Designing a nanobody against a YopX domain protein

The binder covers a patch of strands and loops on a YopX protein domain-containing protein from Eubacteriales. This surface mixes acidic and basic side chains with exposed aromatic and aliphatic ones. The binder is a nanobody of 126 residues.

Target sequence: MLKKLNRFLKFDAEGFFAGKRFKAIGVQEWKDFETGKVLGKKIEVVIASDKTDYGCTDGEVISNVYEKLVFKVRKNEEIPMGAEVKPINPLCSVYGEYRNQLSIVCERIDVLGNAGK

Starting nanobody: QVQLVESGGGLVQPGGSLRLSCAASGSIFRLSIMGWYRQAPGKQRELVAHIYTDGDTYYADSVKGRFTISRDNAKNTVYLQMNSLKPEDTAVYYCNERPLPFVDPDTGRYRSLDSWGQGTQVTVSS

Folding the sequences together gives this model.
Amino acid sequence: MLKKLNRFLKFDAEGFFAGKRFKAIGVQEWKDFETGKVLGKKIEVVIASDKTDYGCTDGEVISNVYEKLVFKVRKNEEIPMGAEVKPINPLCSVYGEYRNQLSIVCERIDVLGNAGK
Amino acid sequence: QVQLVESGGGLVQPGGSLRLSCAASGSIFRLSIMGWYRQAPGKQRELVAHIYTDGDTYYADSVKGRFTISRDNAKNTVYLQMNSLKPEDTAVYYCNERPLPFVDPDTGRYRSLDSWGQGTQVTVSS
């Protein structure tokens, strides 16, 4: 009977994010619950496009378009609301009683559409 | 698979000093909030100090000005310098590691994923 296998499970962030476009829809302070210290920002995003292959069978169509995620970042340039954004080097963990919640901490968040300027 | 090993506790007279060390083994030390907690007999465990990933710190009011937390990311080690010790500082001191990718510090809800050391006794008595 193998023990602690869950410790070696990793979320496939590259696979999950690669087929998606995100738009920023909210900004909140990211604070340490216990101390009140400001850690950074929580950027609420909506999945604006989802081309990810979820491995569906039986004719089922699965899309997470319009679902919301929160991108947490310690320091970042200002993000205009409504902007398309990309999370850079996201570190993820699945949590919650039903394992349907995703914690996402980003090195930074890039605003798309300005790259050609 | 983080392992935390505390050292540096002991018996000291009031007004004395101790330096606690906590060596962490694990690949994400630089992405963790490190901290020291303490638990006196018959009391709940309480926060003493945090050091955040950017080096910013937090101290409980009862230890401000007397205790200093620091970290050495190259050695995966966190320290607590305790000066001007008082009998009320007597407790078991625990090292804590809160990995940001796995714990959401703004809710506190997932604290069970923190790593804890076994503790080191600090006794301040004449």

Numbering is sequential along each chain, with no antibody scheme applied. Every structure and outcome here is a computer prediction, and none comes from an experiment.

At the start, the binder's CDR2 lies against the target's D32, T35, K37, L39 and R74. CDR3 reaches from W30 and the acidic D32 and E34 across to K42, K72, L91, S93 and Y95. Each variant is built from the best design so far and compared with it.

1. The first variant combines Y52F in CDR2 with Y110R in CDR3. The binder's Y52 hydrogen-bonds to the target's D32 and T35 and rests against K37 and L39, while Y110 touches the target's Y95. Predicted binding is much weaker. The variant has no reliable placement, so its contacts are unknown. Phenylalanine lacks the hydroxyl that tyrosine uses for hydrogen bonding, a plausible cost, though arginine may also contribute.

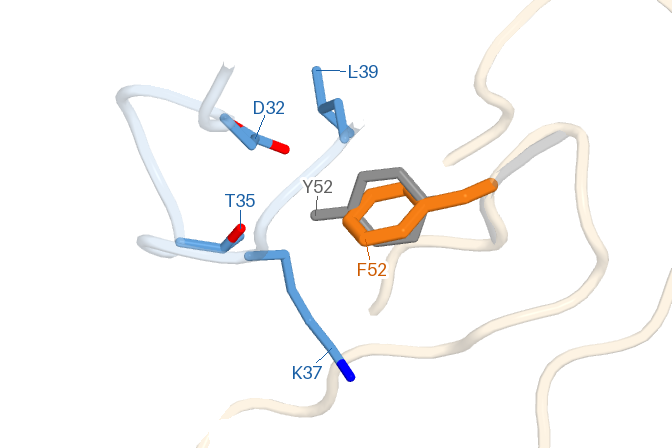
Y52F, overlaid on the earlier pose, beside target D32, T35, K37 and L39, with the old side chain gray, the new one orange and target residues blue. These views use one predicted model apiece and draw its polar contacts as dashes; a bond that most other predictions lack is treated as absent in the text.

2. Y52F now comes with P105D in CDR3, where proline lies against the target's W30 and L39 and forms a backbone hydrogen bond with F33. The variant is predicted to bind more weakly. Its pose is again uncertain, and the shared loss of the tyrosine hydroxyl is a reasonable suspect.

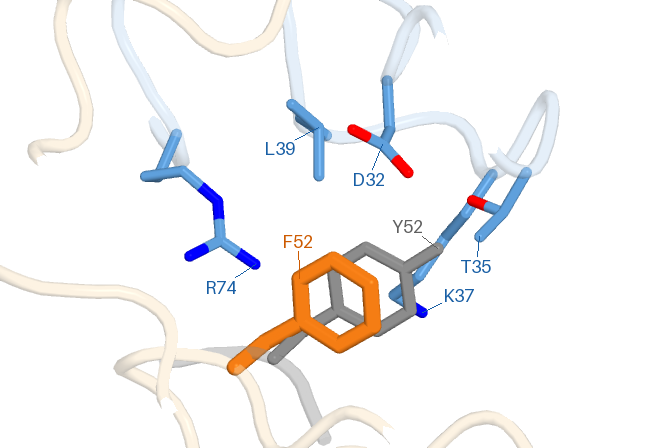
Y52F among the target's D32, T35, K37, L39 and R74.

3. P105D is paired with Y110P, replacing the binder's contacts with W30, L39, F33 and Y95. Predicted binding is about the same, and the starting design stays. D105 touches the target's F33, while P110 finds no lasting partner. Apparently neither original side chain is indispensable, which adds to the suspicion of Y52F in variant 2.

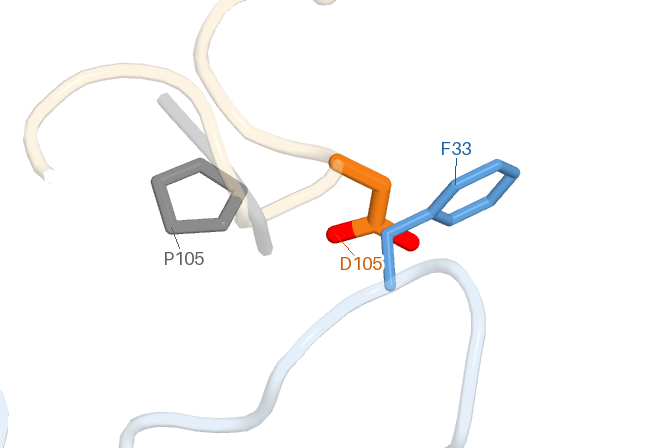
P105D beside the target's F33, with the old binder overlaid on the new pose.

4. Y58I changes a CDR2 tyrosine that leans on the target's T35, and D104N changes a CDR3 aspartate that forms a salt bridge with K72. The modelled interface deteriorates, and no dependable pose emerges. Asparagine keeps the shape of aspartate without its charge, so the attraction to K72 may be missed. Losing the ring over T35 could matter too.

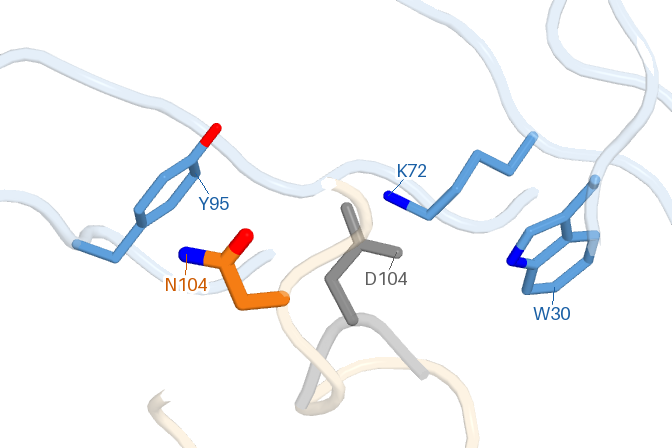
D104N near the target's W30, K72 and Y95.

5. Y52L and Y110R remove the tyrosine that bonds to the target's D32 and T35 and the one that touches Y95. Predicted binding is far weaker, with the binder's position unresolved. Leucine supplies neither ring nor hydroxyl. Both variants containing Y110R fare worse than variant 2, hinting that arginine adds a penalty, perhaps because this side of the target is already rich in lysine.

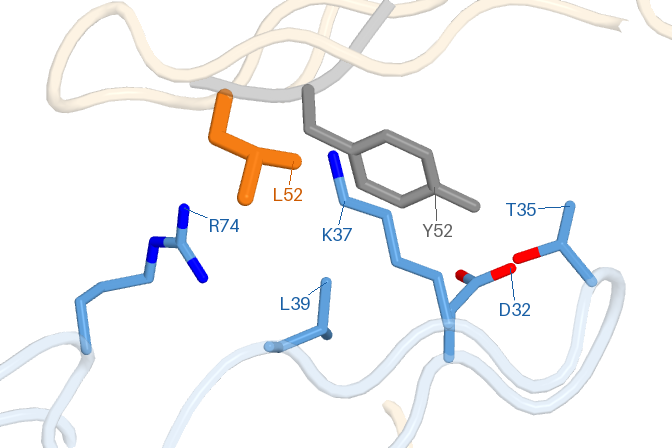
Y52L among the target's D32, T35, K37, L39 and R74.

6. Y58L replaces the ring against the target's T35, and R111E replaces a CDR3 arginine that pairs with E34. This variant is predicted to bind more weakly. No trustworthy contacts are available, but the charge reversal would turn attraction to E34 into repulsion. The leucine's share cannot be separated.

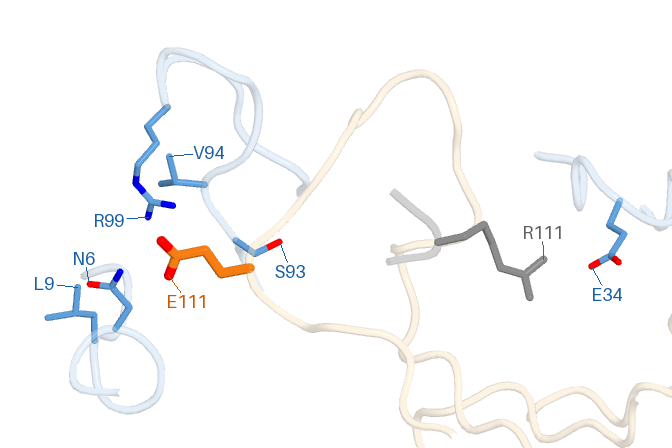
R111E, overlaid on the earlier pose, with the target's E34 and surrounding residues including S93, V94 and R99.

7. Y52F, at the site facing the target's D32 and T35, is joined by P101A, which shortens a CDR3 residue touching L91. Predicted binding is weaker, and the complex remains ill-defined. Y52F has now accompanied a loss alongside three different changes, which suggests that the hydroxyl matters.

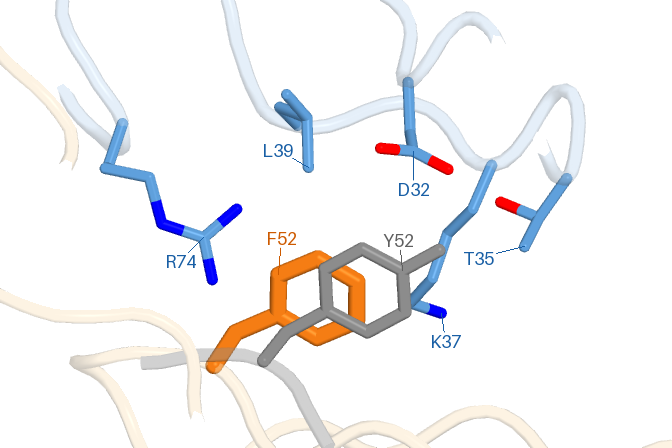
Y52F with the target's D32, T35, K37, L39 and R74.

8. R98T removes a CDR3 arginine that forms salt bridges with the target's D32 and E34, and Y110F trims the hydroxyl from the ring touching Y95. The modelled interface deteriorates sharply, leaving no credible arrangement. Y110F is chemically mild, so the likelier cause is the loss of positive charge facing the acidic loop.

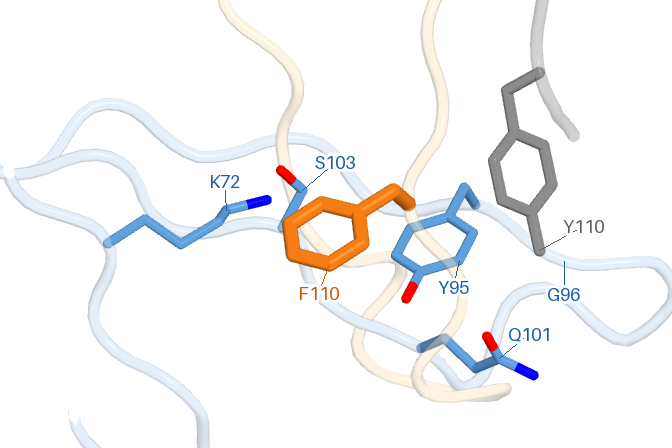
Y110F, overlaid on the earlier pose, near the target's K72, Y95, G96, Q101 and S103.

9. D54F changes a CDR2 aspartate paired with the target's R74, while F102N changes a CDR3 ring resting on S93. The variant is predicted to bind more weakly and cannot be placed with confidence. A bulky ring may fit poorly beside R74, or asparagine may cover the strand less well than phenylalanine. This pairing cannot distinguish the two.

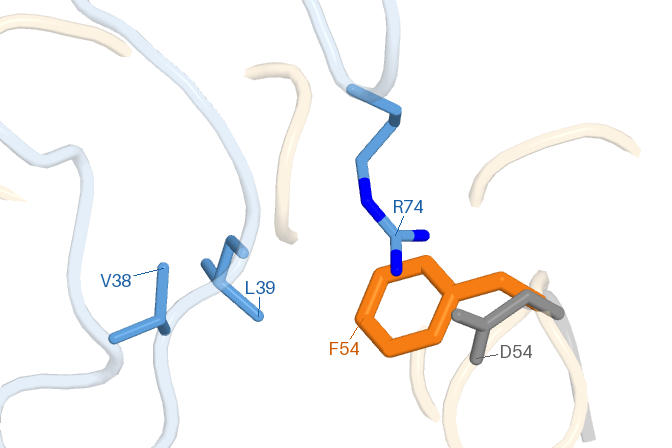
D54F, overlaid on the earlier pose, near the target's V38, L39 and R74.

10. D56S replaces a CDR2 aspartate that forms a salt bridge with the target's K37, and R98Y replaces the arginine facing D32 and E34. Predicted binding is much weaker, and the pose is uncertain. Both changes remove a complementary charge. The large loss in both variants lacking R98 points toward that arginine, without clearing D56S.

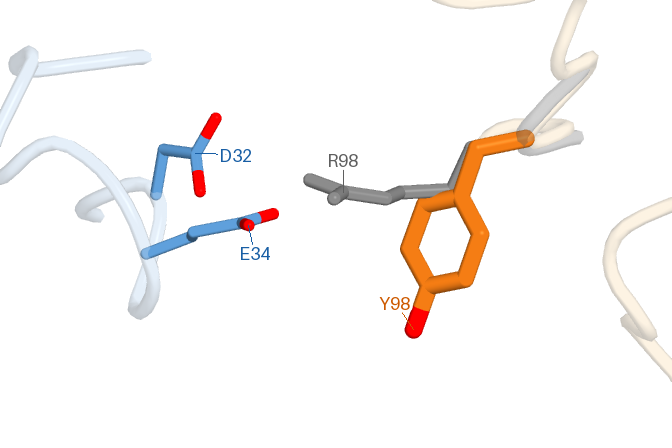
R98Y, overlaid on the earlier pose, opposite the target's D32 and E34.

11. P101T and P105D replace two CDR3 prolines, the first touching the target's L91 and the second W30, L39 and F33. The modelled interface improves, and this becomes the best design so far. T101 keeps L91, adds V105 and forms a backbone hydrogen bond with the target's S103. D105 makes a salt bridge with K72, touches V70 and has backbone hydrogen bonds with K42 and Y95. The binder's L100 also reaches V105. Removing the prolines probably lets the loop settle differently against the strands. P105D brought no gain in its earlier pairings, so the benefit may depend on the combination.

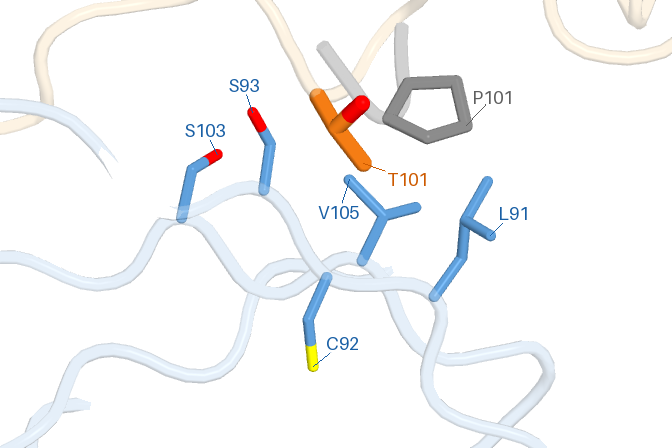
P101T against the target's L91, C92, S93, S103 and V105.

12. T53Y changes a CDR2 threonine that hydrogen-bonds to the target's R74, and T101A shortens the residue now meeting L91, V105 and S103. Predicted binding is essentially unchanged, so variant 11 stays. A101 keeps the backbone bond to S103 but loses its contacts with L91 and V105, while Y53 reaches V105. Among other shifts, the binder's D56 gains a salt bridge with R74 and Y52 loses its bond to T35. Gains and losses seem to cancel.

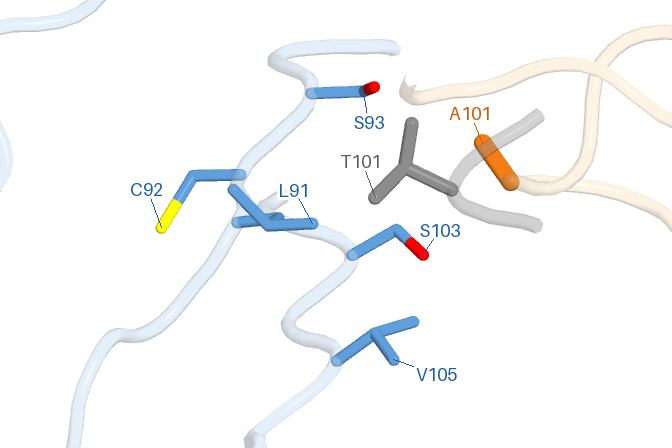
T101A against the target's L91, C92, S93, S103 and V105.

13. Y58N replaces the ring on the target's T35, and D106V replaces a CDR3 aspartate that now hydrogen-bonds to Q101. The variant is predicted to bind far more weakly, with no well-defined pose. Valine cannot make that side-chain bond, and it removes negative charge near the target's lysines. Every replacement of Y58 has also accompanied a loss, so either change could be responsible.

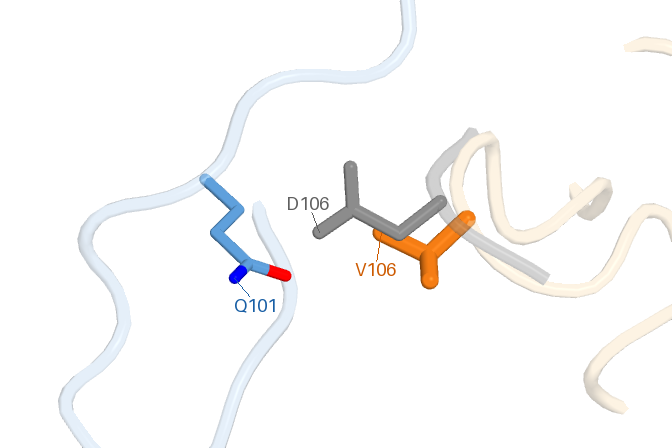
D106V near the target's Q101.

14. D54I replaces the aspartate paired with the target's R74, and T107A shortens a CDR3 residue that only grazes F33. Predicted binding is stronger, and both changes are carried forward. I54 lies against R74, whose salt bridge now comes from the binder's D56, and A107 meets Y95. The binder's T101 also fits against S103, and its V103 against D32. Isoleucine may suit arginine's hydrocarbon stem while the neighbouring aspartate answers its charge. Neither change is tested alone, so the credit is shared.

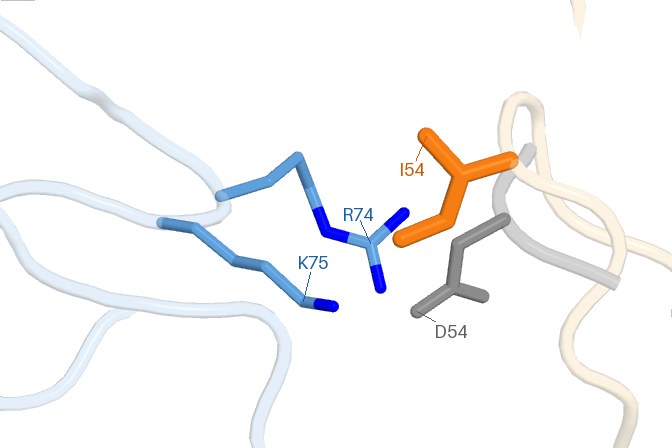
D54I beside the target's R74 and K75.

15. D56W replaces the aspartate bridging the target's K37 and R74. V103R replaces a CDR3 valine that nestles among W30, D32 and L39, with a backbone hydrogen bond to F33. The modelled interface deteriorates greatly, and the variant has no convincing placement. Tryptophan gives up the charge pairing, and arginine probably crowds a snug, largely nonpolar site.

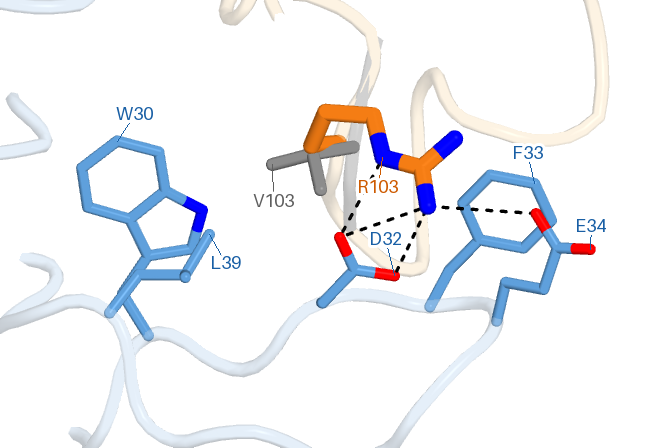
V103R among the target's W30, D32, F33, E34 and L39.

The best design overall is variant 14, which carries D54I, P101T, P105D and T107A. It is predicted to bind far more tightly than the starting nanobody, although its modelled interface is only moderately certain.

Final nanobody: QVQLVESGGGLVQPGGSLRLSCAASGSIFRLSIMGWYRQAPGKQRELVAHIYTIGDTYYADSVKGRFTISRDNAKNTVYLQMNSLKPEDTAVYYCNERPLTFVDDDAGRYRSLDSWGQGTQVTVSS

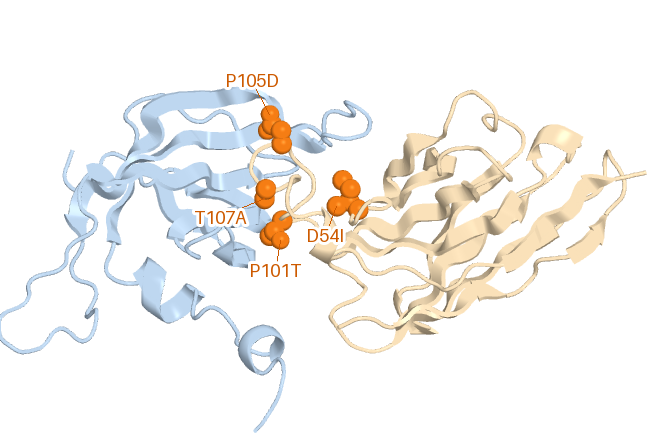
The final complex, with the target pale blue, the binder pale orange and the side chains that differ from the start as orange spheres.

The predictions favor a binder that matches the target's charges region by region. The acidic loop at D32 and E34 suits the binder's arginines R98 and R111, along with hydrogen bonds from Y37, H50 and Y52. The target's K37 and R74 pair with the binder's D56, while K42 and K72 meet aspartates at 104 to 106.

Around these charges, the favored design has tyrosines at 52 and 58 beside the target's T35, isoleucine at 54 against R74, and a compact valine at 103 against W30 and L39. T101 and F102 cover the strands bearing L91, S93, Y95, S103 and V105, with a small A107 beside Y95.

The changes to avoid are removing the hydroxyl at 52 or the ring at 58, neutralizing or reversing the charges at 56, 98, 104, 106 and 111, and placing arginine at 103 or 110. Because all changes come in pairs, these cautions are inferences, best supported at positions 52, 58 and 98.